Reading a nanobody surface against a helix-turn-helix regulator

How does a small protein hold a surface that is greasy in one place and charged in the next? That is the problem this site poses. The target is a helix-turn-helix transcriptional regulator from Bacillaceae, possibly one domain of a longer chain. Its site offers isoleucine, leucine and valine side chains, which favor burial away from water. Around them sit arginines, lysine and acids, which punish a misplaced charge, and loops whose backbone can hydrogen-bond. The binder is a nanobody, which meets the site with its three CDR loops and part of its framework. All the structures and verdicts here are computed; nobody has measured whether these proteins bind.

Target sequence: MAYRIGKCLLTDRLRQIGMTQQQLAEKMGVSKQQVNRWCNDRQGMTMETAKNIASLVGLNCSDELYEWKRIPSRN

Starting binder sequence: EVQLVESGGGLVQAGGSLRLFCAASGFILSTRGTAWLRQAPGKRREWVALINYGGNTYYADSVKDRFTISRDNAKNTVSLQMNSLKPEDTAIYFCARGDSSGRYLWGQGTQVTVSS

The predicted pose of the binder on its target:
Amino acid sequence: MAYRIGKCLLTDRLRQIGMTQQQLAEKMGVSKQQVNRWCNDRQGMTMETAKNIASLVGLNCSDELYEWKRIPSRN
Amino acid sequence: EVQLVESGGGLVQAGGSLRLFCAASGFILSTRGTAWLRQAPGKRREWVALINYGGNTYYADSVKDRFTISRDNAKNTVSLQMNSLKPEDTAIYFCARGDSSGRYLWGQGTQVTVSS
Repeated sequence: MAYRIGKCLLTDRLRQIGMTQQQLAEKMGVSKQQVNRWCNDRQGMTMETAKNIASLVGLNCSDELYEWKRIPSRN
Repeated sequence: EVQLVESGGGLVQAGGSLRLFCAASGFILSTRGTAWLRQAPGKRREWVALINYGGNTYYADSVKDRFTISRDNAKNTVSLQMNSLKPEDTAIYFCARGDSSGRYLWGQGTQVTVSS
């Protein structure tokens, strides 16, 4: 059994609470361009980054920032 | 069933204060973050404030130092104290809370109108 990371959901999470990429960037201490790279799947988040972003957007678990696909095992 | 209900809105003079409440039923608010959002006529819904599950608070620059978000775990409510209100604060205010799927639930909203 394995999991494959899917689409980043950060754009959707920001939209749902009305937070802009610029506002998140300011709270994270990074550039808006960096936030855009995460949102558009141009760069993955580190575990530490994902935990901090989840906290700032009101999520409990960092894996809620991504879709996850389960890869079936072969017999 | 899970519900969020906003209350405390009304008409207030510029410079005045209001306190909004967000009451949860069917779940405990403190296990996830709660945000306040607002939407003025003809504008996008915008983030106002957030209290995360750990109790840390965050504010949009436009309301920082005027608004205070807090959580009352005993009453299972989150509140927004709004001081030094301006006409620009006129909007429908919503509370929103993350669900177990990482999506957000929000209520029907409460109207705040600030007259000059």

Residues are counted sequentially along each chain, not by an antibody numbering scheme. The start is the first working design, and a mutant replaces it only when predicted to be better.

Suppose D99->K were introduced into the binder. What would happen to its binding? D99 is in CDR3, at the margin of contact with the target's E64.

Prediction: it would likely improve, and K99 enters the working design. The lysine sits near the target's L59 and E64, still without a firm contact. A plausible reason is charge: an acid near E64 is unfavorable, and a lysine is not.

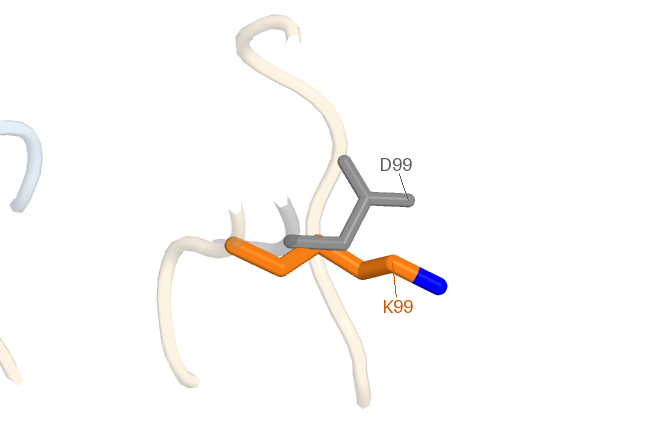
D99->K in close-up, with the old side chain gray and the new one orange; the target's residues, blue in these views, are too far away to be drawn here. Each close-up shows one of several predicted models, with close polar atoms joined by dashes; the text counts only contacts that most of the models share.

Does T31->I reduce the binder's affinity for the target? T31, in CDR1, hydrogen-bonds through its backbone to the target's N60.

Prediction: yes, it reduces it, so T31 stays. The backbone bond to N60 survives, and the binder's W106 even gains a side-chain hydrogen bond to the backbone of the target's Q16. The contacts do not explain the loss.

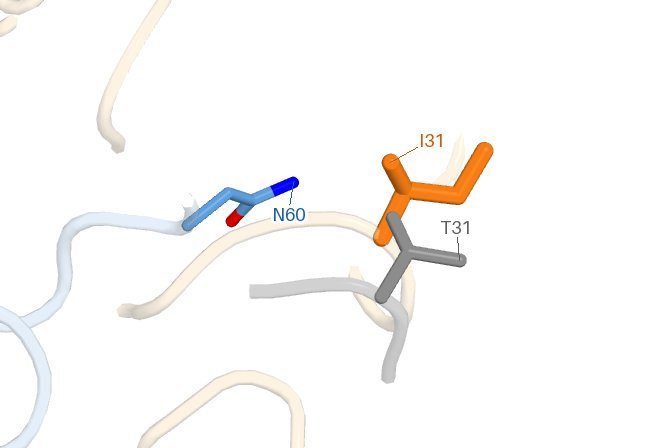
T31->I in close-up, with the target's N60.

Does G98->W leave binding intact? G98, in CDR3, has no side chain and only grazes the target's G58 and L59.

Prediction: no, it impairs binding severely, and G98 is kept. W98 gains plenty: it lies against the target's R13, L59 and E64 and hydrogen-bonds to E64. Meanwhile the binder's Y104 loses its packing against R13 and L59. Perhaps so large a side chain costs more through its neighbor than it earns itself.

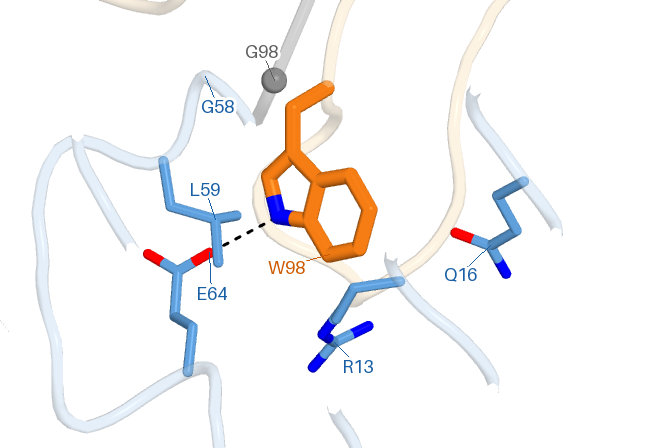
G98->W in close-up, with the target's R13, Q16, G58, L59 and E64.

My supervisor asked me to check this, so I would be grateful for your help: is the Y104->F mutant a better binder than the working design? Y104, in CDR3, packs against the target's R13, Q16, I17, V57 and L59, and its side chain hydrogen-bonds to the backbone of V57.

Prediction: no, it's a poorer binder, and Y104 stays. F104 keeps only Q16 and I17, and the binder's L50 loses its contact with the target's L56. This mutation removes just a hydroxyl, so the lost hydrogen bond to V57 is a likely part of the cost.

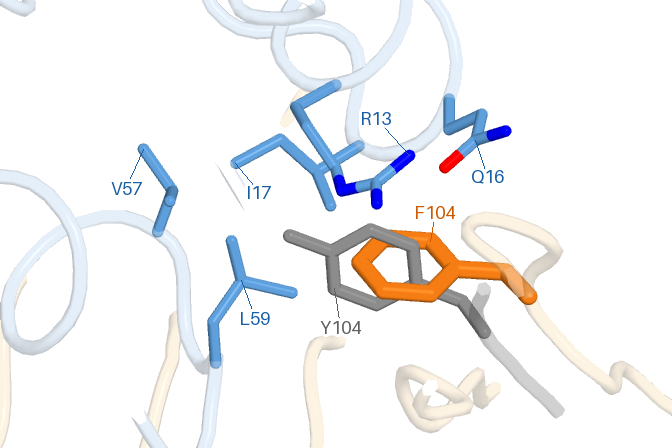
Y104->F in close-up, with the target's R13, Q16, I17, V57 and L59.

Does the T31->D mutant show enhanced affinity over the working design? The position is the CDR1 residue whose backbone bonds to the target's N60, now given a negative charge.

Prediction: no, diminished, and T31 remains. Once more the backbone bond to N60 is still there, and no other change appears. The contacts leave the drop unexplained.

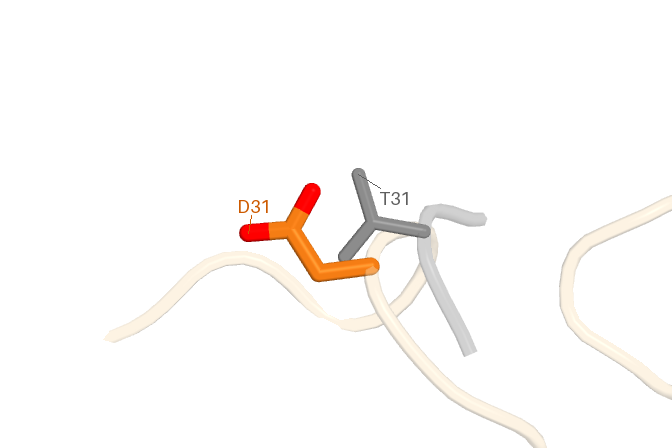
T31->D in close-up; no target residue is near enough to be drawn.

Is it true, as my colleague thinks, that the Y104->L mutant binds the target more poorly than the working design? I would value your opinion. Recall that Y104 combines broad packing with a hydrogen bond to the backbone of the target's V57.

Prediction: yes, your colleague is right, and the drop is large. Y104 stays. The model does not settle on a reliable placement for L104, so its contacts cannot be read. Leucine has neither the aromatic ring nor the hydroxyl, and losing both may be why it fares worse than phenylalanine.

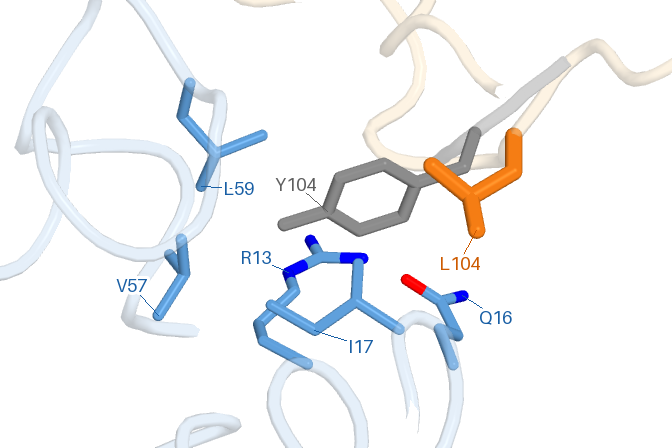
Y104->L in close-up, with the target's R13, Q16, I17, V57 and L59.

Suppose G33->P were introduced into the binder. What would happen to its binding? G33, in CDR1, pairs backbone to backbone with the target's G58 through a hydrogen bond.

Prediction: it would probably weaken a great deal, so G33 is retained. The modelled position of P33 is too uncertain to interpret. Glycine is the smallest residue, and the added bulk may not be tolerated where two backbones meet.

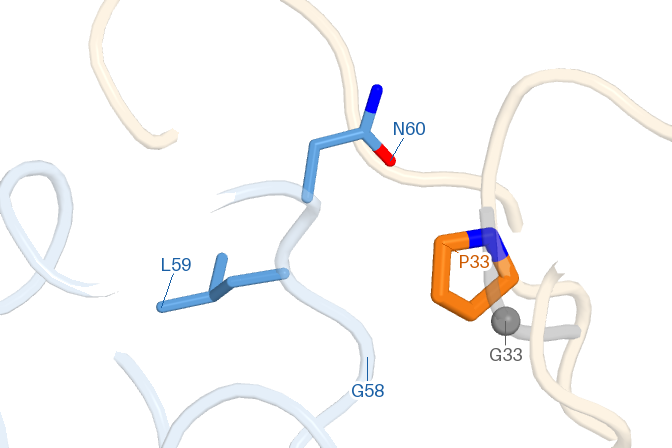
G33->P in close-up, with the target's G58, L59 and N60.

Does G33->T reduce the binder's affinity for the target? This is the same glycine, paired with the backbone of G58, but threonine is polar and lacks proline's ring.

Prediction: yes, it reduces it, again by a wide margin, and G33 stays. T33 has no trustworthy placement either. Since proline and threonine share little except being larger than glycine, size remains the simplest inference.

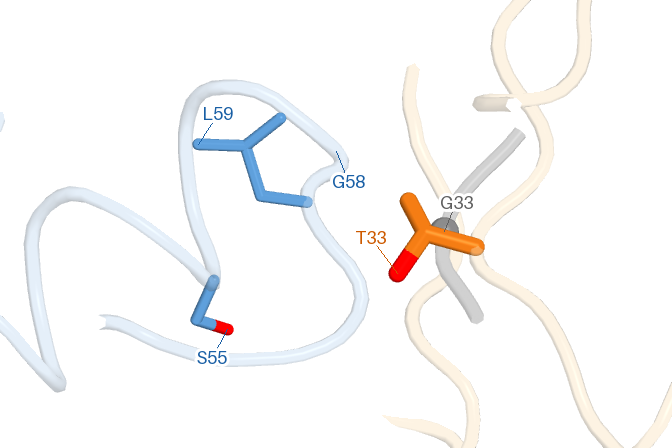
G33->T in close-up, with the target's S55, G58 and L59.

Does T31->L leave binding intact? T31 still offers its backbone to the target's N60, and the mutation swaps a small polar side chain for a larger greasy one.

Prediction: no, it impairs binding, and T31 stays. The bond to N60 persists here too. Isoleucine, aspartate and leucine all keep that bond and all look worse. What they share is the loss of threonine's hydroxyl, but no contact shows what that group does.

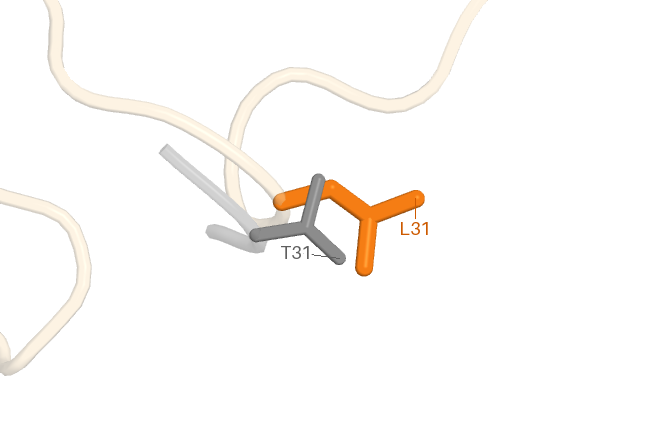
T31->L in close-up; no target residue is near enough to be drawn.

My supervisor asked me to check this too, and I would be glad of your help: is the G98->P mutant a better binder than the working design? G98 is the CDR3 glycine at the edge of the target's G58 and L59.

Prediction: yes, it's the better binder, and P98 joins K99 in the working design. P98 packs against G58 and L59, and the binder's A35 now reaches the target's I17, while Y104 gives up L59. A compact, nonpolar ring probably suits this greasy spot, where tryptophan was too big.

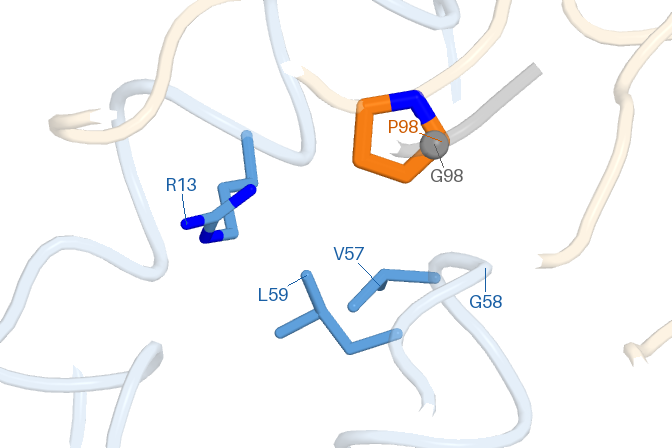
G98->P in close-up, with the target's R13, V57, G58 and L59.

Does the R32->Y mutant show enhanced affinity over the working design? R32, in CDR1, hydrogen-bonds to the target's N60 and forms a salt bridge with E64, so the mutation gives up a charge pair.

Prediction: yes, enhanced, and Y32 is carried forward. Y32 itself makes only marginal contact with the target's G58 and N60. The gains lie elsewhere in the binder: the side chain of R45 hydrogen-bonds to the backbone of the target's Q16, W47 packs against I17, and the backbone of K99 bonds to R13. A35 loses I17. These new contacts may outweigh the lost salt bridge.

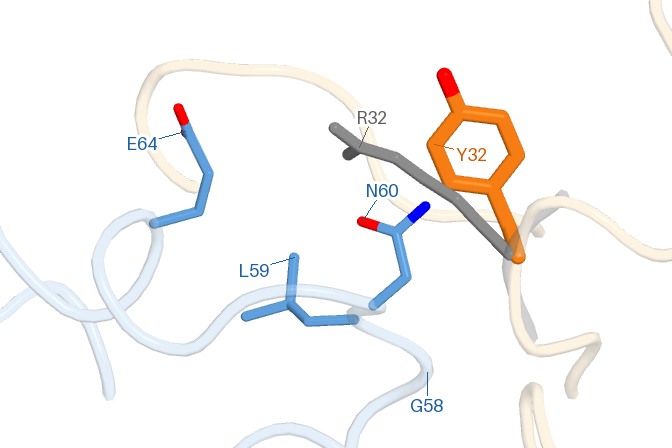
R32->Y in close-up, with the target's G58, L59, N60 and E64.

Is it true, as my colleague thinks, that the S101->F mutant binds the target more poorly than the working design? I would value your opinion. S101, in CDR3, lies at the fringe of the target's L9, R13 and E64.

Prediction: no, binding is comparable, and S101 is kept. F101 has the same three loose neighbors. A large aromatic side chain gains little if it does not settle against anything.

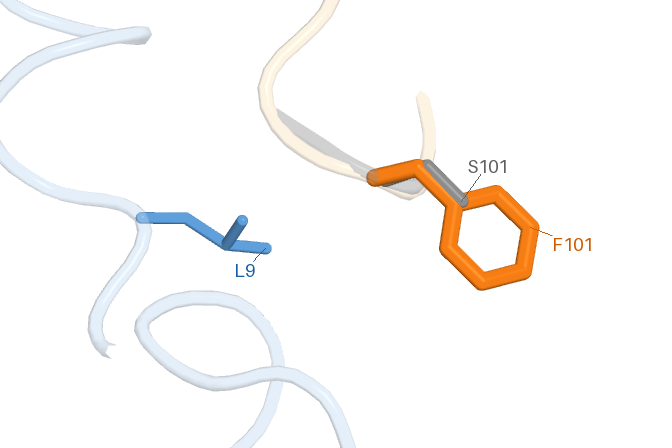
S101->F in close-up, with the target's L9.

Suppose A35->V were introduced into the binder. What would happen to its binding? A35, in CDR1, comes just within reach of the target's I17.

Prediction: probably little change at all, and A35 stays. V35 does pack against I17, but the binder's W47 loses its packing there and L50 loses the target's V57. It looks like an even trade of one greasy contact for others.

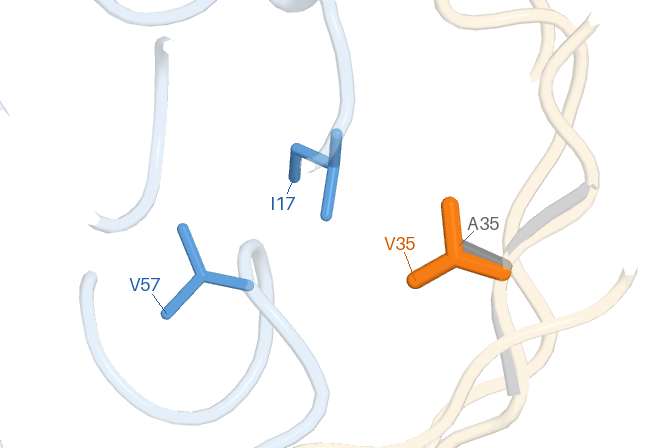
A35->V in close-up, with the target's I17 and V57.

Does P98->N reduce the binder's affinity for the target? P98 packs against the target's G58 and L59, and asparagine is polar.

Prediction: yes, it reduces it, and by a lot, so P98 stays. N98 keeps L59 and adds a side-chain hydrogen bond to the backbone of V57, while L50 gains G58. However, R45 loses its bond to Q16, and W47 loses both its backbone bond and its packing with I17. A polar side chain may be a poor substitute in a greasy spot, even with a new hydrogen bond.

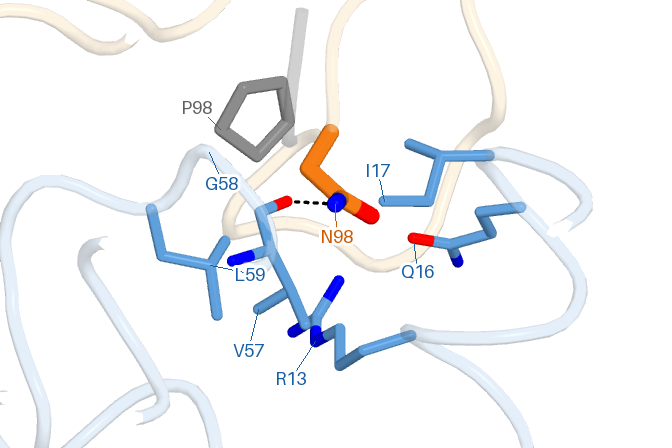
P98->N in close-up, with the target's R13, Q16, I17, V57, G58 and L59.

Does P98->L leave binding intact? Leucine is as nonpolar as proline but larger and more flexible, and the contacts at stake are again G58 and L59.

Prediction: no, it impairs binding badly, and P98 is kept. L98 packs against I17 and G58 but not L59. L50 gains G58, Y58 bonds to the target's S55, and D61 pairs with K27. Lost are R45's bond to Q16, W47's backbone bond to I17 and R103's backbone bond to R13. Greasiness alone, it seems, is not enough; proline's compact shape probably matters too.

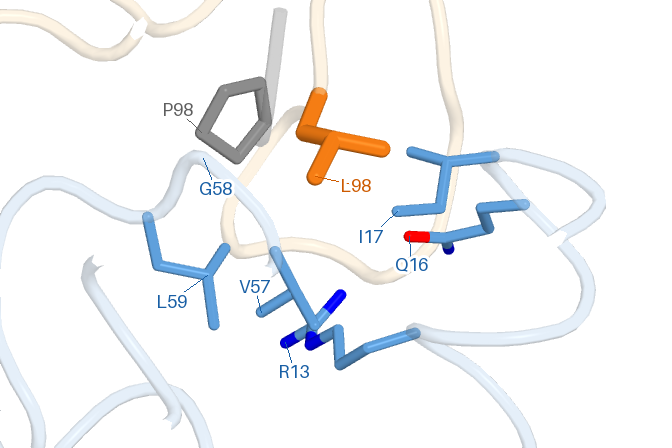
P98->L in close-up, with the target's R13, Q16, I17, V57, G58 and L59.

My supervisor asked me to check an old mutation in the new setting, so I would be grateful for your help: is the G33->P mutant a better binder than the working design, now that it carries K99, P98 and Y32? G33 still pairs with the backbone of the target's G58.

Prediction: no, it's a much poorer binder, and G33 stays. P33 again has no dependable placement. The changes around it have not made room for a bulkier residue, as far as the model can tell.

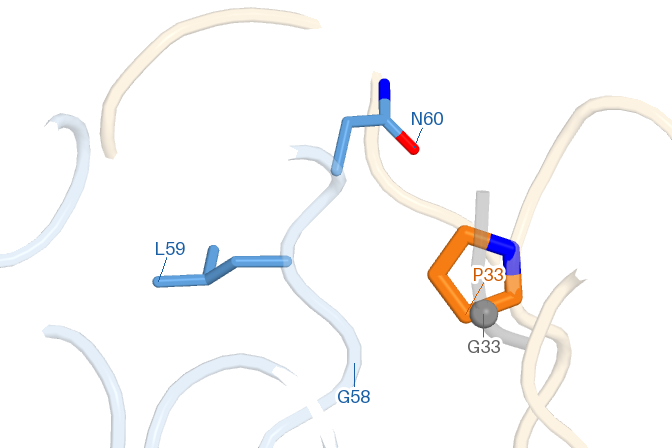
G33->P in close-up in the later working design, with the target's G58, L59 and N60.

Does the Y32->E mutant show enhanced affinity over the working design? Y32 has only light contact with the target's G58 and N60, so little seems to be at risk.

Prediction: no, sharply diminished, and Y32 stays. E32 keeps no lasting contact with the target. T31 loses its backbone bond to N60, R45 its bond to Q16, and W47 its backbone bond to I17. Gains by A35, L50 and G102 do not make up for this. An acid in the region of the target's E64 is a likely cause, since like charges repel.

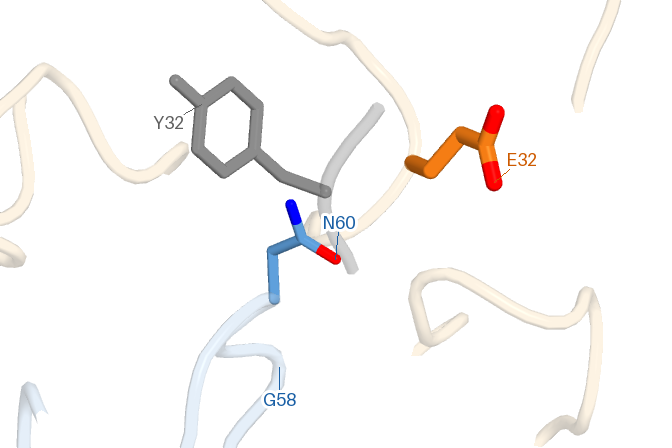
Y32->E in close-up, with the target's G58 and N60.

Is it true, as my colleague thinks, that the Y53->T mutant binds the target more poorly than the working design? I would value your opinion. Y53, in CDR2, packs against the target's N60.

Prediction: no, binding is comparable, and Y53 is retained. T53 also packs against N60, so the aromatic ring does not appear to be essential here.

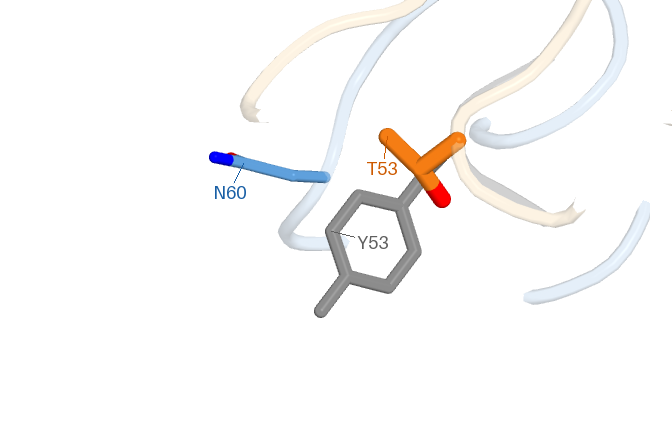
Y53->T in close-up, with the target's N60.

The best design is therefore the start with D99->K, G98->P and R32->Y, and it is predicted to be far better than the start.

Final binder sequence: EVQLVESGGGLVQAGGSLRLFCAASGFILSTYGTAWLRQAPGKRREWVALINYGGNTYYADSVKDRFTISRDNAKNTVSLQMNSLKPEDTAIYFCARPKSSGRYLWGQGTQVTVSS

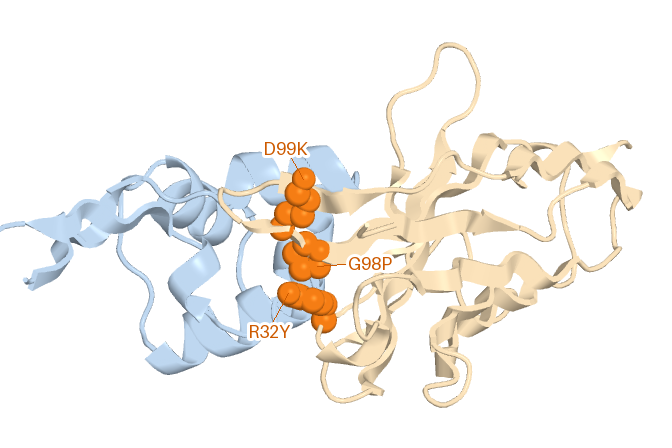
The whole final complex, with the target pale blue, the binder pale orange, and the side chains that differ from the start shown as orange spheres.

What, then, does this target want from a binder? The predictions favor a tyrosine at 104, whose ring lies against Q16 and I17 and whose side chain bonds to the backbone of V57. They favor glycine at 33, where both larger residues tried fail beside G58. At 98 they favor a compact, nonpolar proline against G58 and L59, over glycine, tryptophan, asparagine or leucine. Threonine is preferred at 31, for reasons the contacts do not reveal.

Charge deserves care near E64. Lysine is favored over aspartate at 99, and at 32 tyrosine is favored over both arginine and glutamate, so a salt bridge is not automatically the best choice. The framework matters as well: W47 and R45 hold I17, G18 and Q16, and several poor mutants lose part of that grip. Positions 35, 53 and 101 tolerated the single mutation tried at each. What the predictions advise against is bulk at 33, an acid at 32 or 99, and any trade of Y104 for a side chain without its hydroxyl.